Substitutions in an antibody Fv directed at a KTSC domain-containing protein

The site on this KTSC domain-containing protein from Gammaproteobacteria posed a problem of mixed chemistry. Nonpolar side chains on its strands lay among acidic and basic ones, so a binder had to cover greasy surface while accommodating both signs of charge and exposed backbone groups.

Target sequence: MTPYANRSGDSGVVAYALVGDAIVVEFDGGALYLYDDVRPGAAQVRRMRALARAGRGLSGYISREVVGYRARLE

Starting Fv sequence: VH: QVHLVQSGAEVKKPGASVKVSCKASGYDVNILLTHWVRQAPGQRLEWMGWIFELIGYTRYSQKFQDRVTITRDTSASTAYMELSSLRSEDTAVYYCALLGVEFDGKLITIWGQGTMVTVSS VL: DIVMTQSPDSLAVSLGERATINCKSSQNLFSSRFGKNLLAWYQQKPGQPPKLLFYWDFIRASGVPDRFSGSGSGTDFTLTISSLQAEDVAVYYCHQNKGSPLTFGGGTKVEIK

A model of the two together, with the target as the first chain:
Amino acid sequence: MTPYANRSGDSGVVAYALVGDAIVVEFDGGALYLYDDVRPGAAQVRRMRALARAGRGLSGYISREVVGYRARLE
Amino acid sequence: QVHLVQSGAEVKKPGASVKVSCKASGYDVNILLTHWVRQAPGQRLEWMGWIFELIGYTRYSQKFQDRVTITRDTSASTAYMELSSLRSEDTAVYYCALLGVEFDGKLITIWGQGTMVTVSS
Amino acid sequence: DIVMTQSPDSLAVSLGERATINCKSSQNLFSSRFGKNLLAWYQQKPGQPPKLLFYWDFIRASGVPDRFSGSGSGTDFTLTISSLQAEDVAVYYCHQNKGSPLTFGGGTKVEIK
Repeated sequence: MTPYANRSGDSGVVAYALVGDAIVVEFDGGALYLYDDVRPGAAQVRRMRALARAGRGLSGYISREVVGYRARLE
Repeated sequence: QVHLVQSGAEVKKPGASVKVSCKASGYDVNILLTHWVRQAPGQRLEWMGWIFELIGYTRYSQKFQDRVTITRDTSASTAYMELSSLRSEDTAVYYCALLGVEFDGKLITIWGQGTMVTVSS
Repeated sequence: DIVMTQSPDSLAVSLGERATINCKSSQNLFSSRFGKNLLAWYQQKPGQPPKLLFYWDFIRASGVPDRFSGSGSGTDFTLTISSLQAEDVAVYYCHQNKGSPLTFGGGTKVEIK
């Protein structure tokens, strides 16, 4: 997992991992979410991967635009 | 169905280490967040840590982080918990568990059968 | 740490009677992210791993009889067995997954009177 830069300072995203063409996101509170080309789909995953690398806008994009997740792990 | 099968009981002396395995098997078990939880005789369940097996990412209870190492072998769908510098109070049943994995909308919760570790001189 | 306090420590109930188990958390377990209280209930019989009864906000696990019910929110939660059966003799634990470290209650041992 790579620490999320959180350049805005107010994101609930703690860390992420780029795994193949997918992304795993860790939120504050300890939950892990898997996003892949099945759910939400490749286009949104590519956007999420770009925002994760940038360190800005990922949490807002997930909240407003992302239609679902492949897995949630507790 | 998913199953977690743990390695057999162990008897250890104080100061030794123990390594318990937890093999996952069953339908489509590619995404595993495996918890380790122990229970001393007559006592409550105590969380030790977890591993996200896909990438080897771990979180440890602060109580155990100096003595516990959680690892995995992704090719074998197996997680391992190693506890070092054993003391008599480490005598317990050690469980691996999936405490809540939602995959494609389906919730999975499962416990291994437990591994008794006895620490005695 | 979120402390989970169960009461009573043990409970003797006649067959067919109601058993009531309480669990109190030191912090509010409601999660706005999930819209649920992140509390679960487990049953554990001697020599067996814990068995899930209820997931968050009393989502019933598969195979759990209708005589089991859960209620509560925030910091105060209750597990009820409406008509105790012989196979319900066990220790019952509440469990929170709102905060790290994950914590369990001290257990309530249910016995036949």

Binder residues are marked HC (heavy chain) or LC (light chain), and unmarked residues belong to the target. Numbering is sequential along each chain. Nothing was measured in the laboratory: structures and outcomes alike were computed. Each trial modified the running best and was compared with it.

Trial 1. When HC Y57->F and HC E102->R were introduced, predicted affinity fell sharply. In CDR-H2, HC F57 lacked the hydroxyl and lost E26. In CDR-H3, HC E102 had hydrogen-bonded to Y69 and held R72 through both a salt bridge and a backbone hydrogen bond, whereas arginine only grazed Y69 and R70. Charge repulsion was plausible, but the substitutions were not separated.

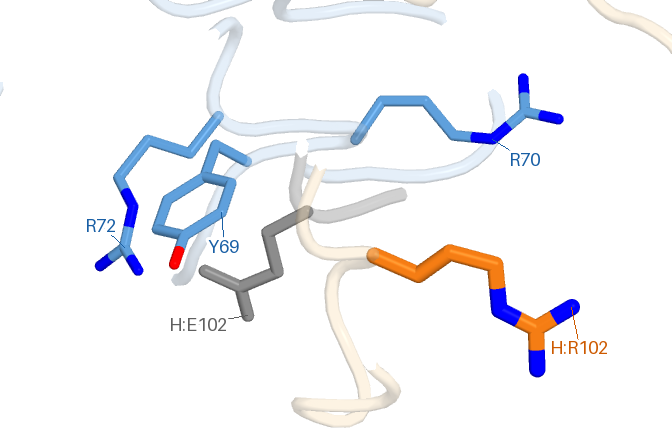
HC E102->R beside Y69, R70 and R72, with the old side chain gray, the new one orange and target residues blue. Only one of the repeated predictions is pictured each time, with dashes for its possible hydrogen bonds; a bond that most other predictions lack is treated as absent in the text.

Trial 2. After HC V101->Y, the running best was predicted to remain the better binder. Tyrosine preserved this CDR-H3 position's contact with L73, but HC I31 lost L34 and L73, and HC G100 lost its backbone hydrogen bond to E74. The large ring probably displaced its neighbours.

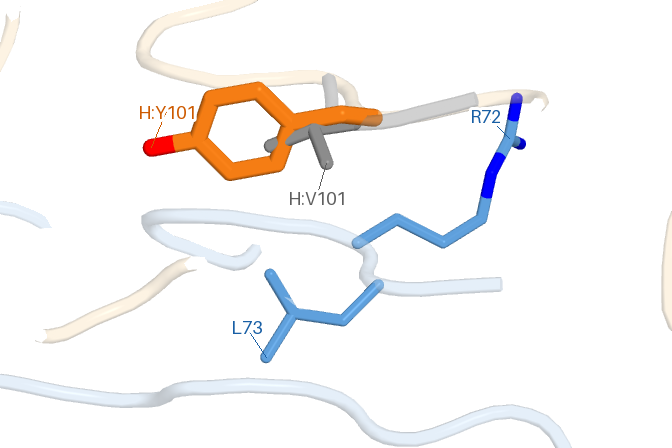
HC V101->Y with target R72 and L73.

Trial 3. In the model, HC V101->T with HC D104->T appeared to weaken binding. HC T101 still lay against L73. HC D104, in CDR-H3, had formed salt bridges with R39 and R70 and a backbone hydrogen bond with R70, while the uncharged threonine merely brushed R70. Lost charge pairing was the likelier cause.

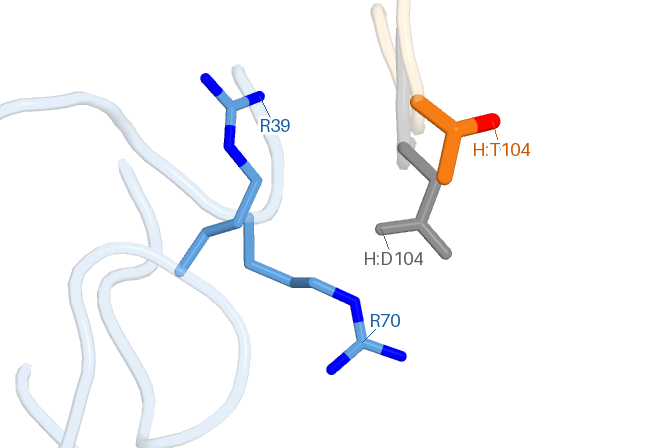
HC D104->T with target R39 and R70.

Trial 4. With HC L32->Y and HC R59->N in place, modelled binding was about equal to that of the running best. HC position 32, in CDR-H1, was marginal to L73 with either side chain. Asparagine gave up the salt bridge from HC R59, in CDR-H2, to E26, suggesting that this pair contributed little.

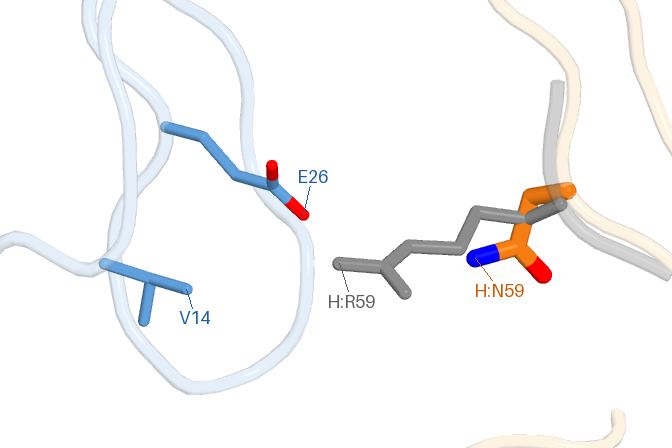
HC R59->N with target V14 and E26.

Trial 5. When HC V101->T was introduced alone, predicted affinity held. Threonine, branched like valine and similar in size, maintained the contact with L73. Size thus seemed more important here than strictly nonpolar character, and the result pointed to HC D104->T as the costly substitution in trial 3.

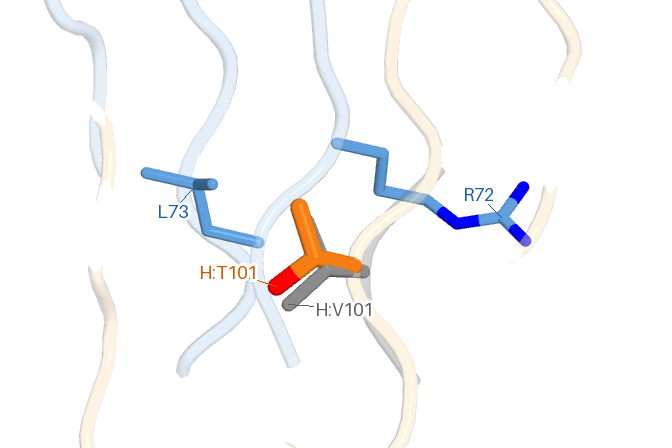
HC V101->T with target R72 and L73.

Trial 6. The LC R33->Q variant was predicted to roughly match the running best. This CDR-L1 arginine had rested against F27, and glutamine only skimmed G12, F27 and D28. Neither the charge nor that contact appeared essential.

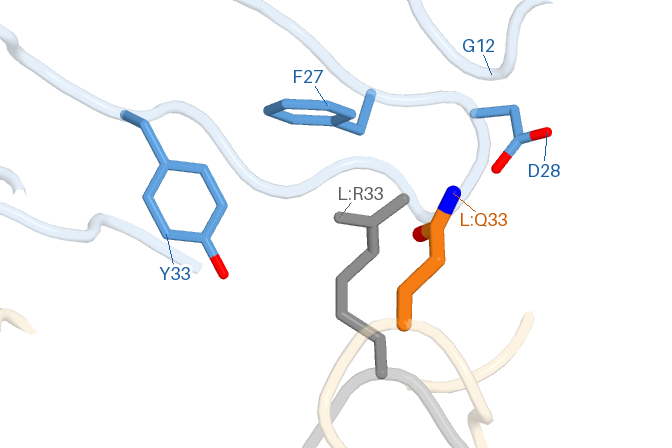
LC R33->Q with target G12, F27, D28 and Y33.

Trial 7. HC L33->S left the binder worse at binding in the model. The CDR-H1 leucine had covered L73 and E74, which serine scarcely reached. The backbone hydrogen bond from HC G100 to E74 also disappeared, although HC Y57 gained contact with L32. A longer side chain seemed necessary to support the end of this target strand.

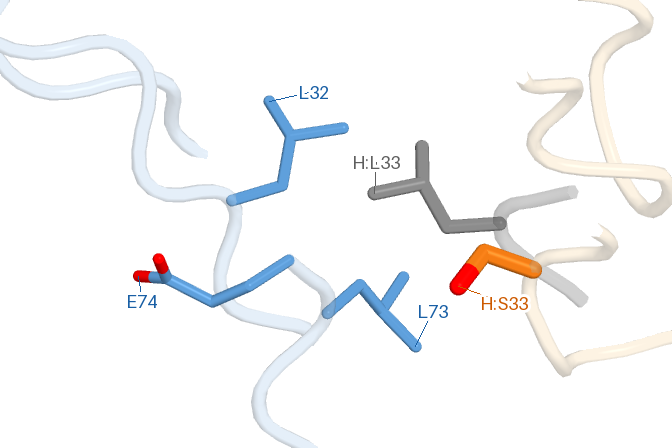
HC L33->S with target L32, L73 and E74.

Trial 8. With HC R59->H in place, the target was expected to be engaged about as well as before. Histidine made no lasting contact, so the salt bridge to E26 again proved dispensable in the model, perhaps because water competes effectively for such charges.

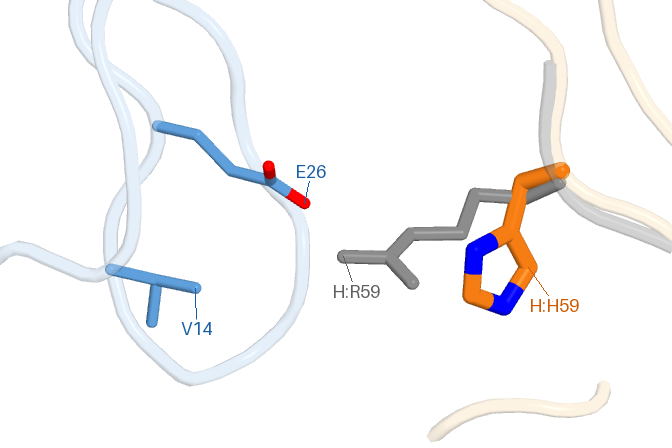
HC R59->H with target V14 and E26.

Trial 9. When HC I31->L and HC G100->H were combined, predicted affinity fell. HC L31, in CDR-H1, loosened its hold on L34 and L73. HC H100 leaned against A71 and L73, while the backbone bond to E74 passed to HC L99. Despite a new salt bridge between HC D28 and R70, HC E102 lost Y69 and its backbone bond to R72. The interface seemed to have shifted, and either substitution could have been responsible.

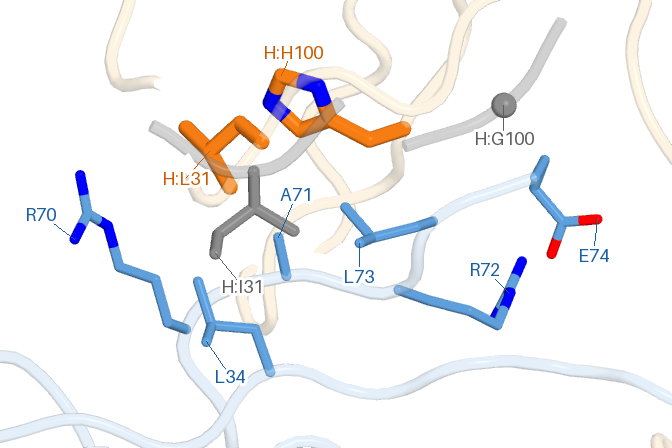
HC G100->H and HC I31->L near L34 and R70 through E74, with the old binder laid onto the new pose.

Trial 10. HC Y57->N yielded a poorer predicted binder than the running best. Asparagine still touched M1 but lost tyrosine's packing and hydrogen bond with E26, probably for lack of reach. The loss of these contacts may also have contributed in trial 1.

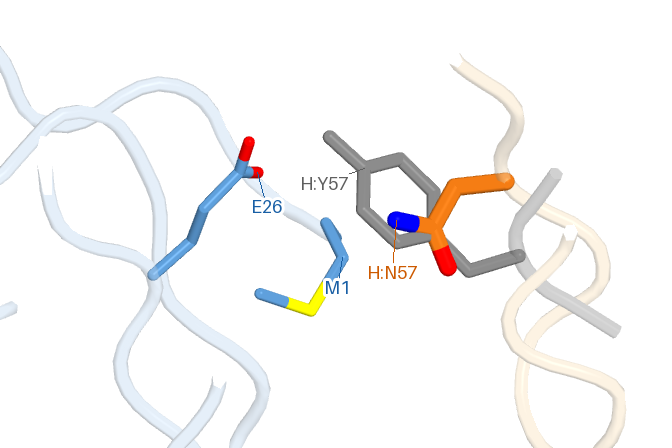
HC Y57->N with target M1 and E26.

Trial 11. In the model, HC L33->K with LC G99->A appeared to improve binding, and this variant became the running best. Lysine retained L73 and E74, added L32, and hydrogen-bonded to the backbones of G30 and E74. Its hydrocarbon stem could stand in for leucine while its amine reached carbonyl oxygens. LC position 99, in CDR-L3, had no persistent target contact before or after. Lysine was therefore the likelier contributor, though it was not tested alone.

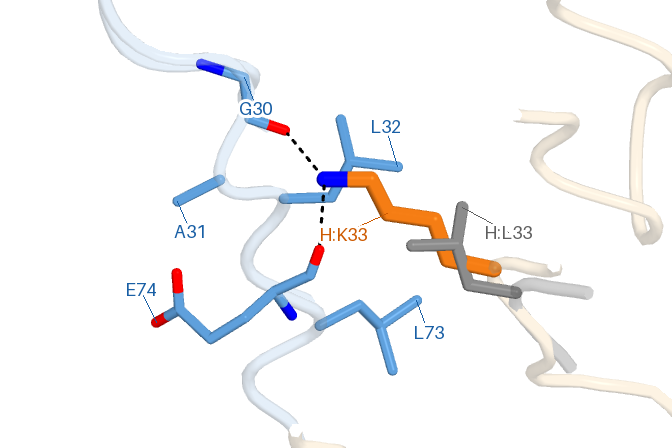
HC L33->K with target G30, A31, L32, L73 and E74.

Trial 12. With HC F52->R in place, predicted binding was far worse than for the running best. The CDR-H2 phenylalanine had sat on a nonpolar patch formed by V24, L32 and L73. Burying a charge there would presumably be costly, but the variant's placement was too uncertain for new contacts to be described.

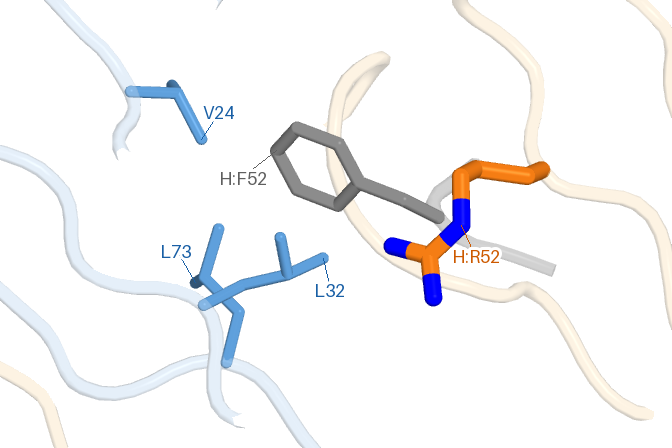
HC F52->R with target V24, L32 and L73.

Trial 13. When HC I55->L and LC R33->F were introduced, predicted affinity was little changed. Leucine preserved the CDR-H2 contact with M1. LC F33 kept F27 and reached helix residues S59, I62 and S63, but forfeited a salt bridge that arginine made with D28 in the running best. Gains and losses may have cancelled.

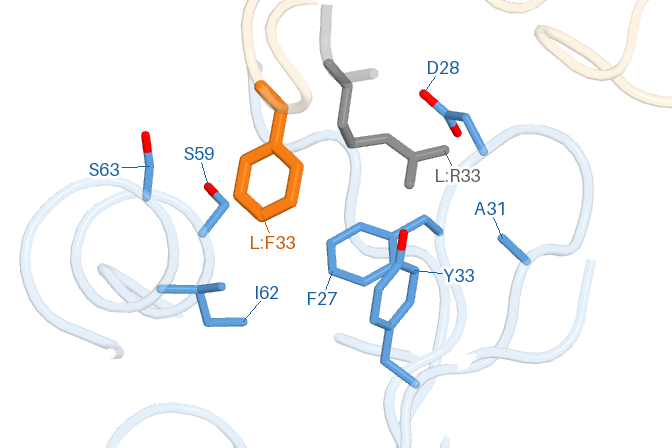
LC R33->F with target F27, D28, S59, I62 and S63.

Trial 14. After HC L99->Y and HC G100->A, the running best was predicted to be much the better binder. Tyrosine pressed against E74, which leucine had hardly touched, but HC A100 lost the backbone hydrogen bond to E74 and HC E102 lost packing with R72. Crowding of CDR-H3 was possible, although neither substitution was isolated.

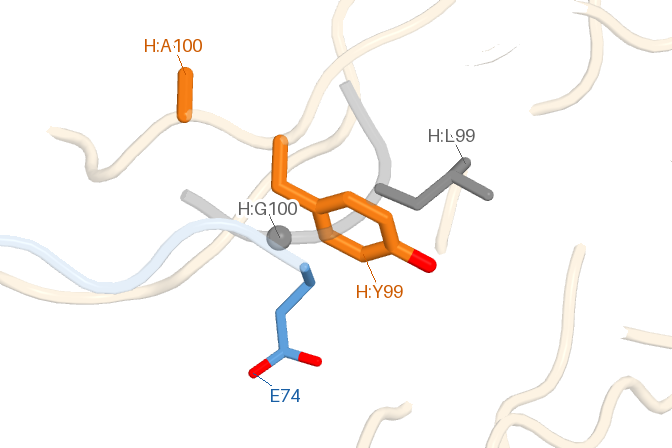
HC G100->A and HC L99->Y near E74, with the old binder laid onto the new pose.

Trial 15. LC F58->S appeared to strengthen modelled binding and was carried forward. Neither side chain at this CDR-L2 position made regular contact with the target. Elsewhere, HC D104 regained packing with R70 and LC W56 shifted from E74 to R72, while HC E102 lost packing with R72 and LC R33 lost its salt bridge to D28. These exchanges did not clearly explain the gain.

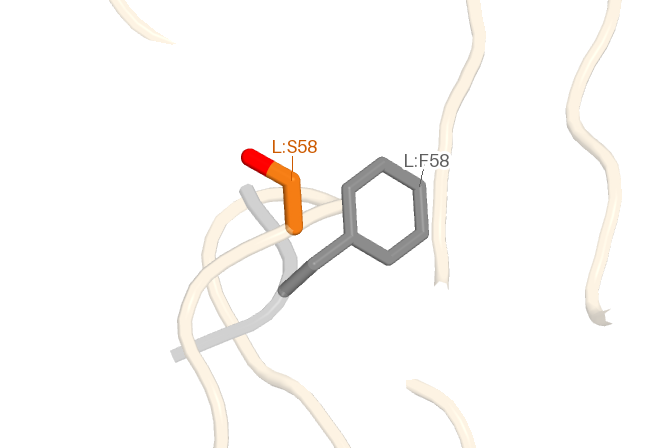
LC F58->S, with no target residue close enough to be drawn.

Trial 16. With HC I55->Q and HC E102->D in place, the target was predicted to be engaged far less well. Glutamine hydrogen-bonded to the backbone of M1. Aspartate kept the negative charge but lost Y69 and R72, and HC D104 came away from R70. Although HC I55->Q could not be excluded as a cause, this suggested that glutamate's length mattered as well as its charge.

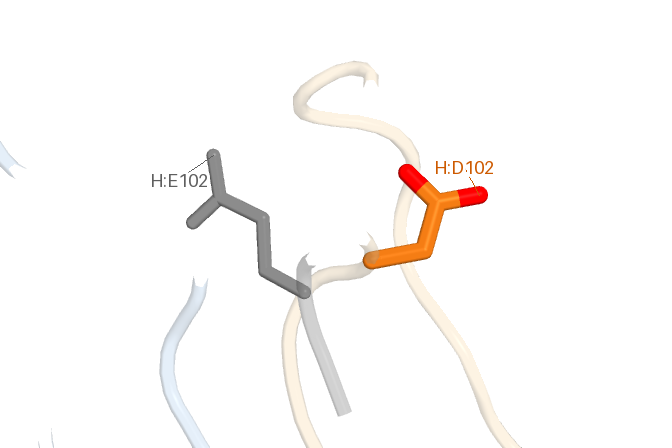
HC E102->D, with the old binder laid onto the new pose and no target residue close enough to be drawn.

Trial 17. When LC L102->R was introduced, predicted affinity stayed about level. Arginine reached from CDR-L3 to hydrogen-bond with the backbone of E74, whereas leucine had made no sustained contact. The bond may only have repaid the cost of removing water from the charged group.

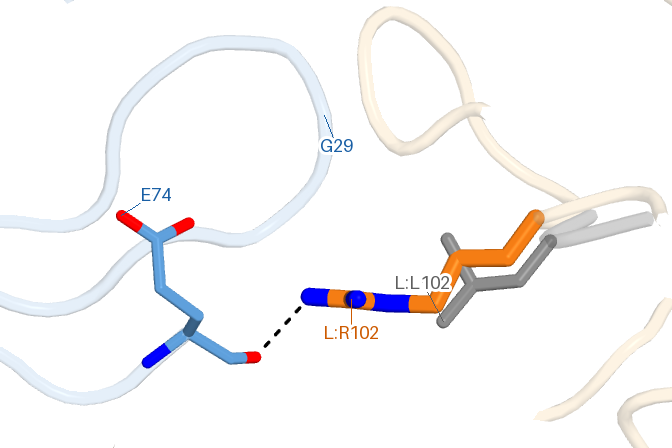
LC L102->R with target G29 and E74.

Trial 18. The variant with HC G100->V and LC R33->F was predicted to outperform the running best and replaced it. HC V100 kept the backbone hydrogen bond to E74, and LC F33 again spanned F27, S59, I62 and S63. HC I31 gained contact with L34, HC W50 with E26 and LC F34 with F27, while HC K33 lost its hydrogen bond to E74. The neutral result of trial 13 hinted that valine contributed, perhaps by favoring an extended backbone, but the differing backgrounds left the credit unresolved.

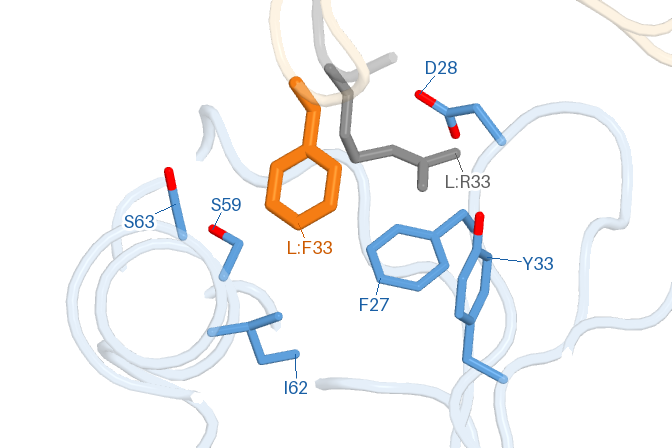
LC R33->F with target F27, D28, Y33, S59, I62 and S63.

This variant was the best overall and was predicted to bind far better than the starting Fv. It carried HC L33->K, HC G100->V, LC R33->F, LC F58->S and LC G99->A.

Final Fv sequence: VH: QVHLVQSGAEVKKPGASVKVSCKASGYDVNILKTHWVRQAPGQRLEWMGWIFELIGYTRYSQKFQDRVTITRDTSASTAYMELSSLRSEDTAVYYCALLVVEFDGKLITIWGQGTMVTVSS VL: DIVMTQSPDSLAVSLGERATINCKSSQNLFSSFFGKNLLAWYQQKPGQPPKLLFYWDSIRASGVPDRFSGSGSGTDFTLTISSLQAEDVAVYYCHQNKASPLTFGGGTKVEIK

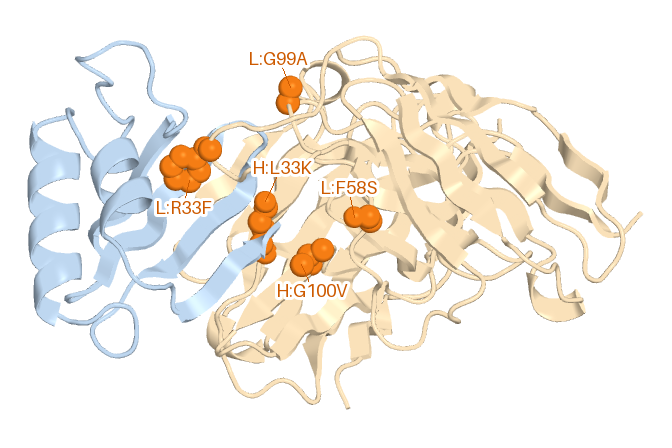
The final complex, with the target pale blue, the binder pale orange and side chains differing from the start shown as orange spheres.

The predictions favored an aromatic HC F52 over V24, L32 and L73, a tyrosine at HC 57 reaching E26, and a long side chain at HC 33, with lysine also reaching the backbone of G30. They favored a CDR-H3 paired with the target backbone at R70, R72 and E74, presenting glutamate at HC 102 to Y69 and R72 and aspartate at HC 104 to R39 and R70. HC 101 suited a compact branched residue. HC V100 and LC F33 were favored together, while HC 59 and LC 33 tolerated loss of their positive charge. The predictions argued against placing a charge on the nonpolar patch, shortening HC 33 or HC 57, adding a large ring at HC 101, and disturbing the acidic residues of CDR-H3.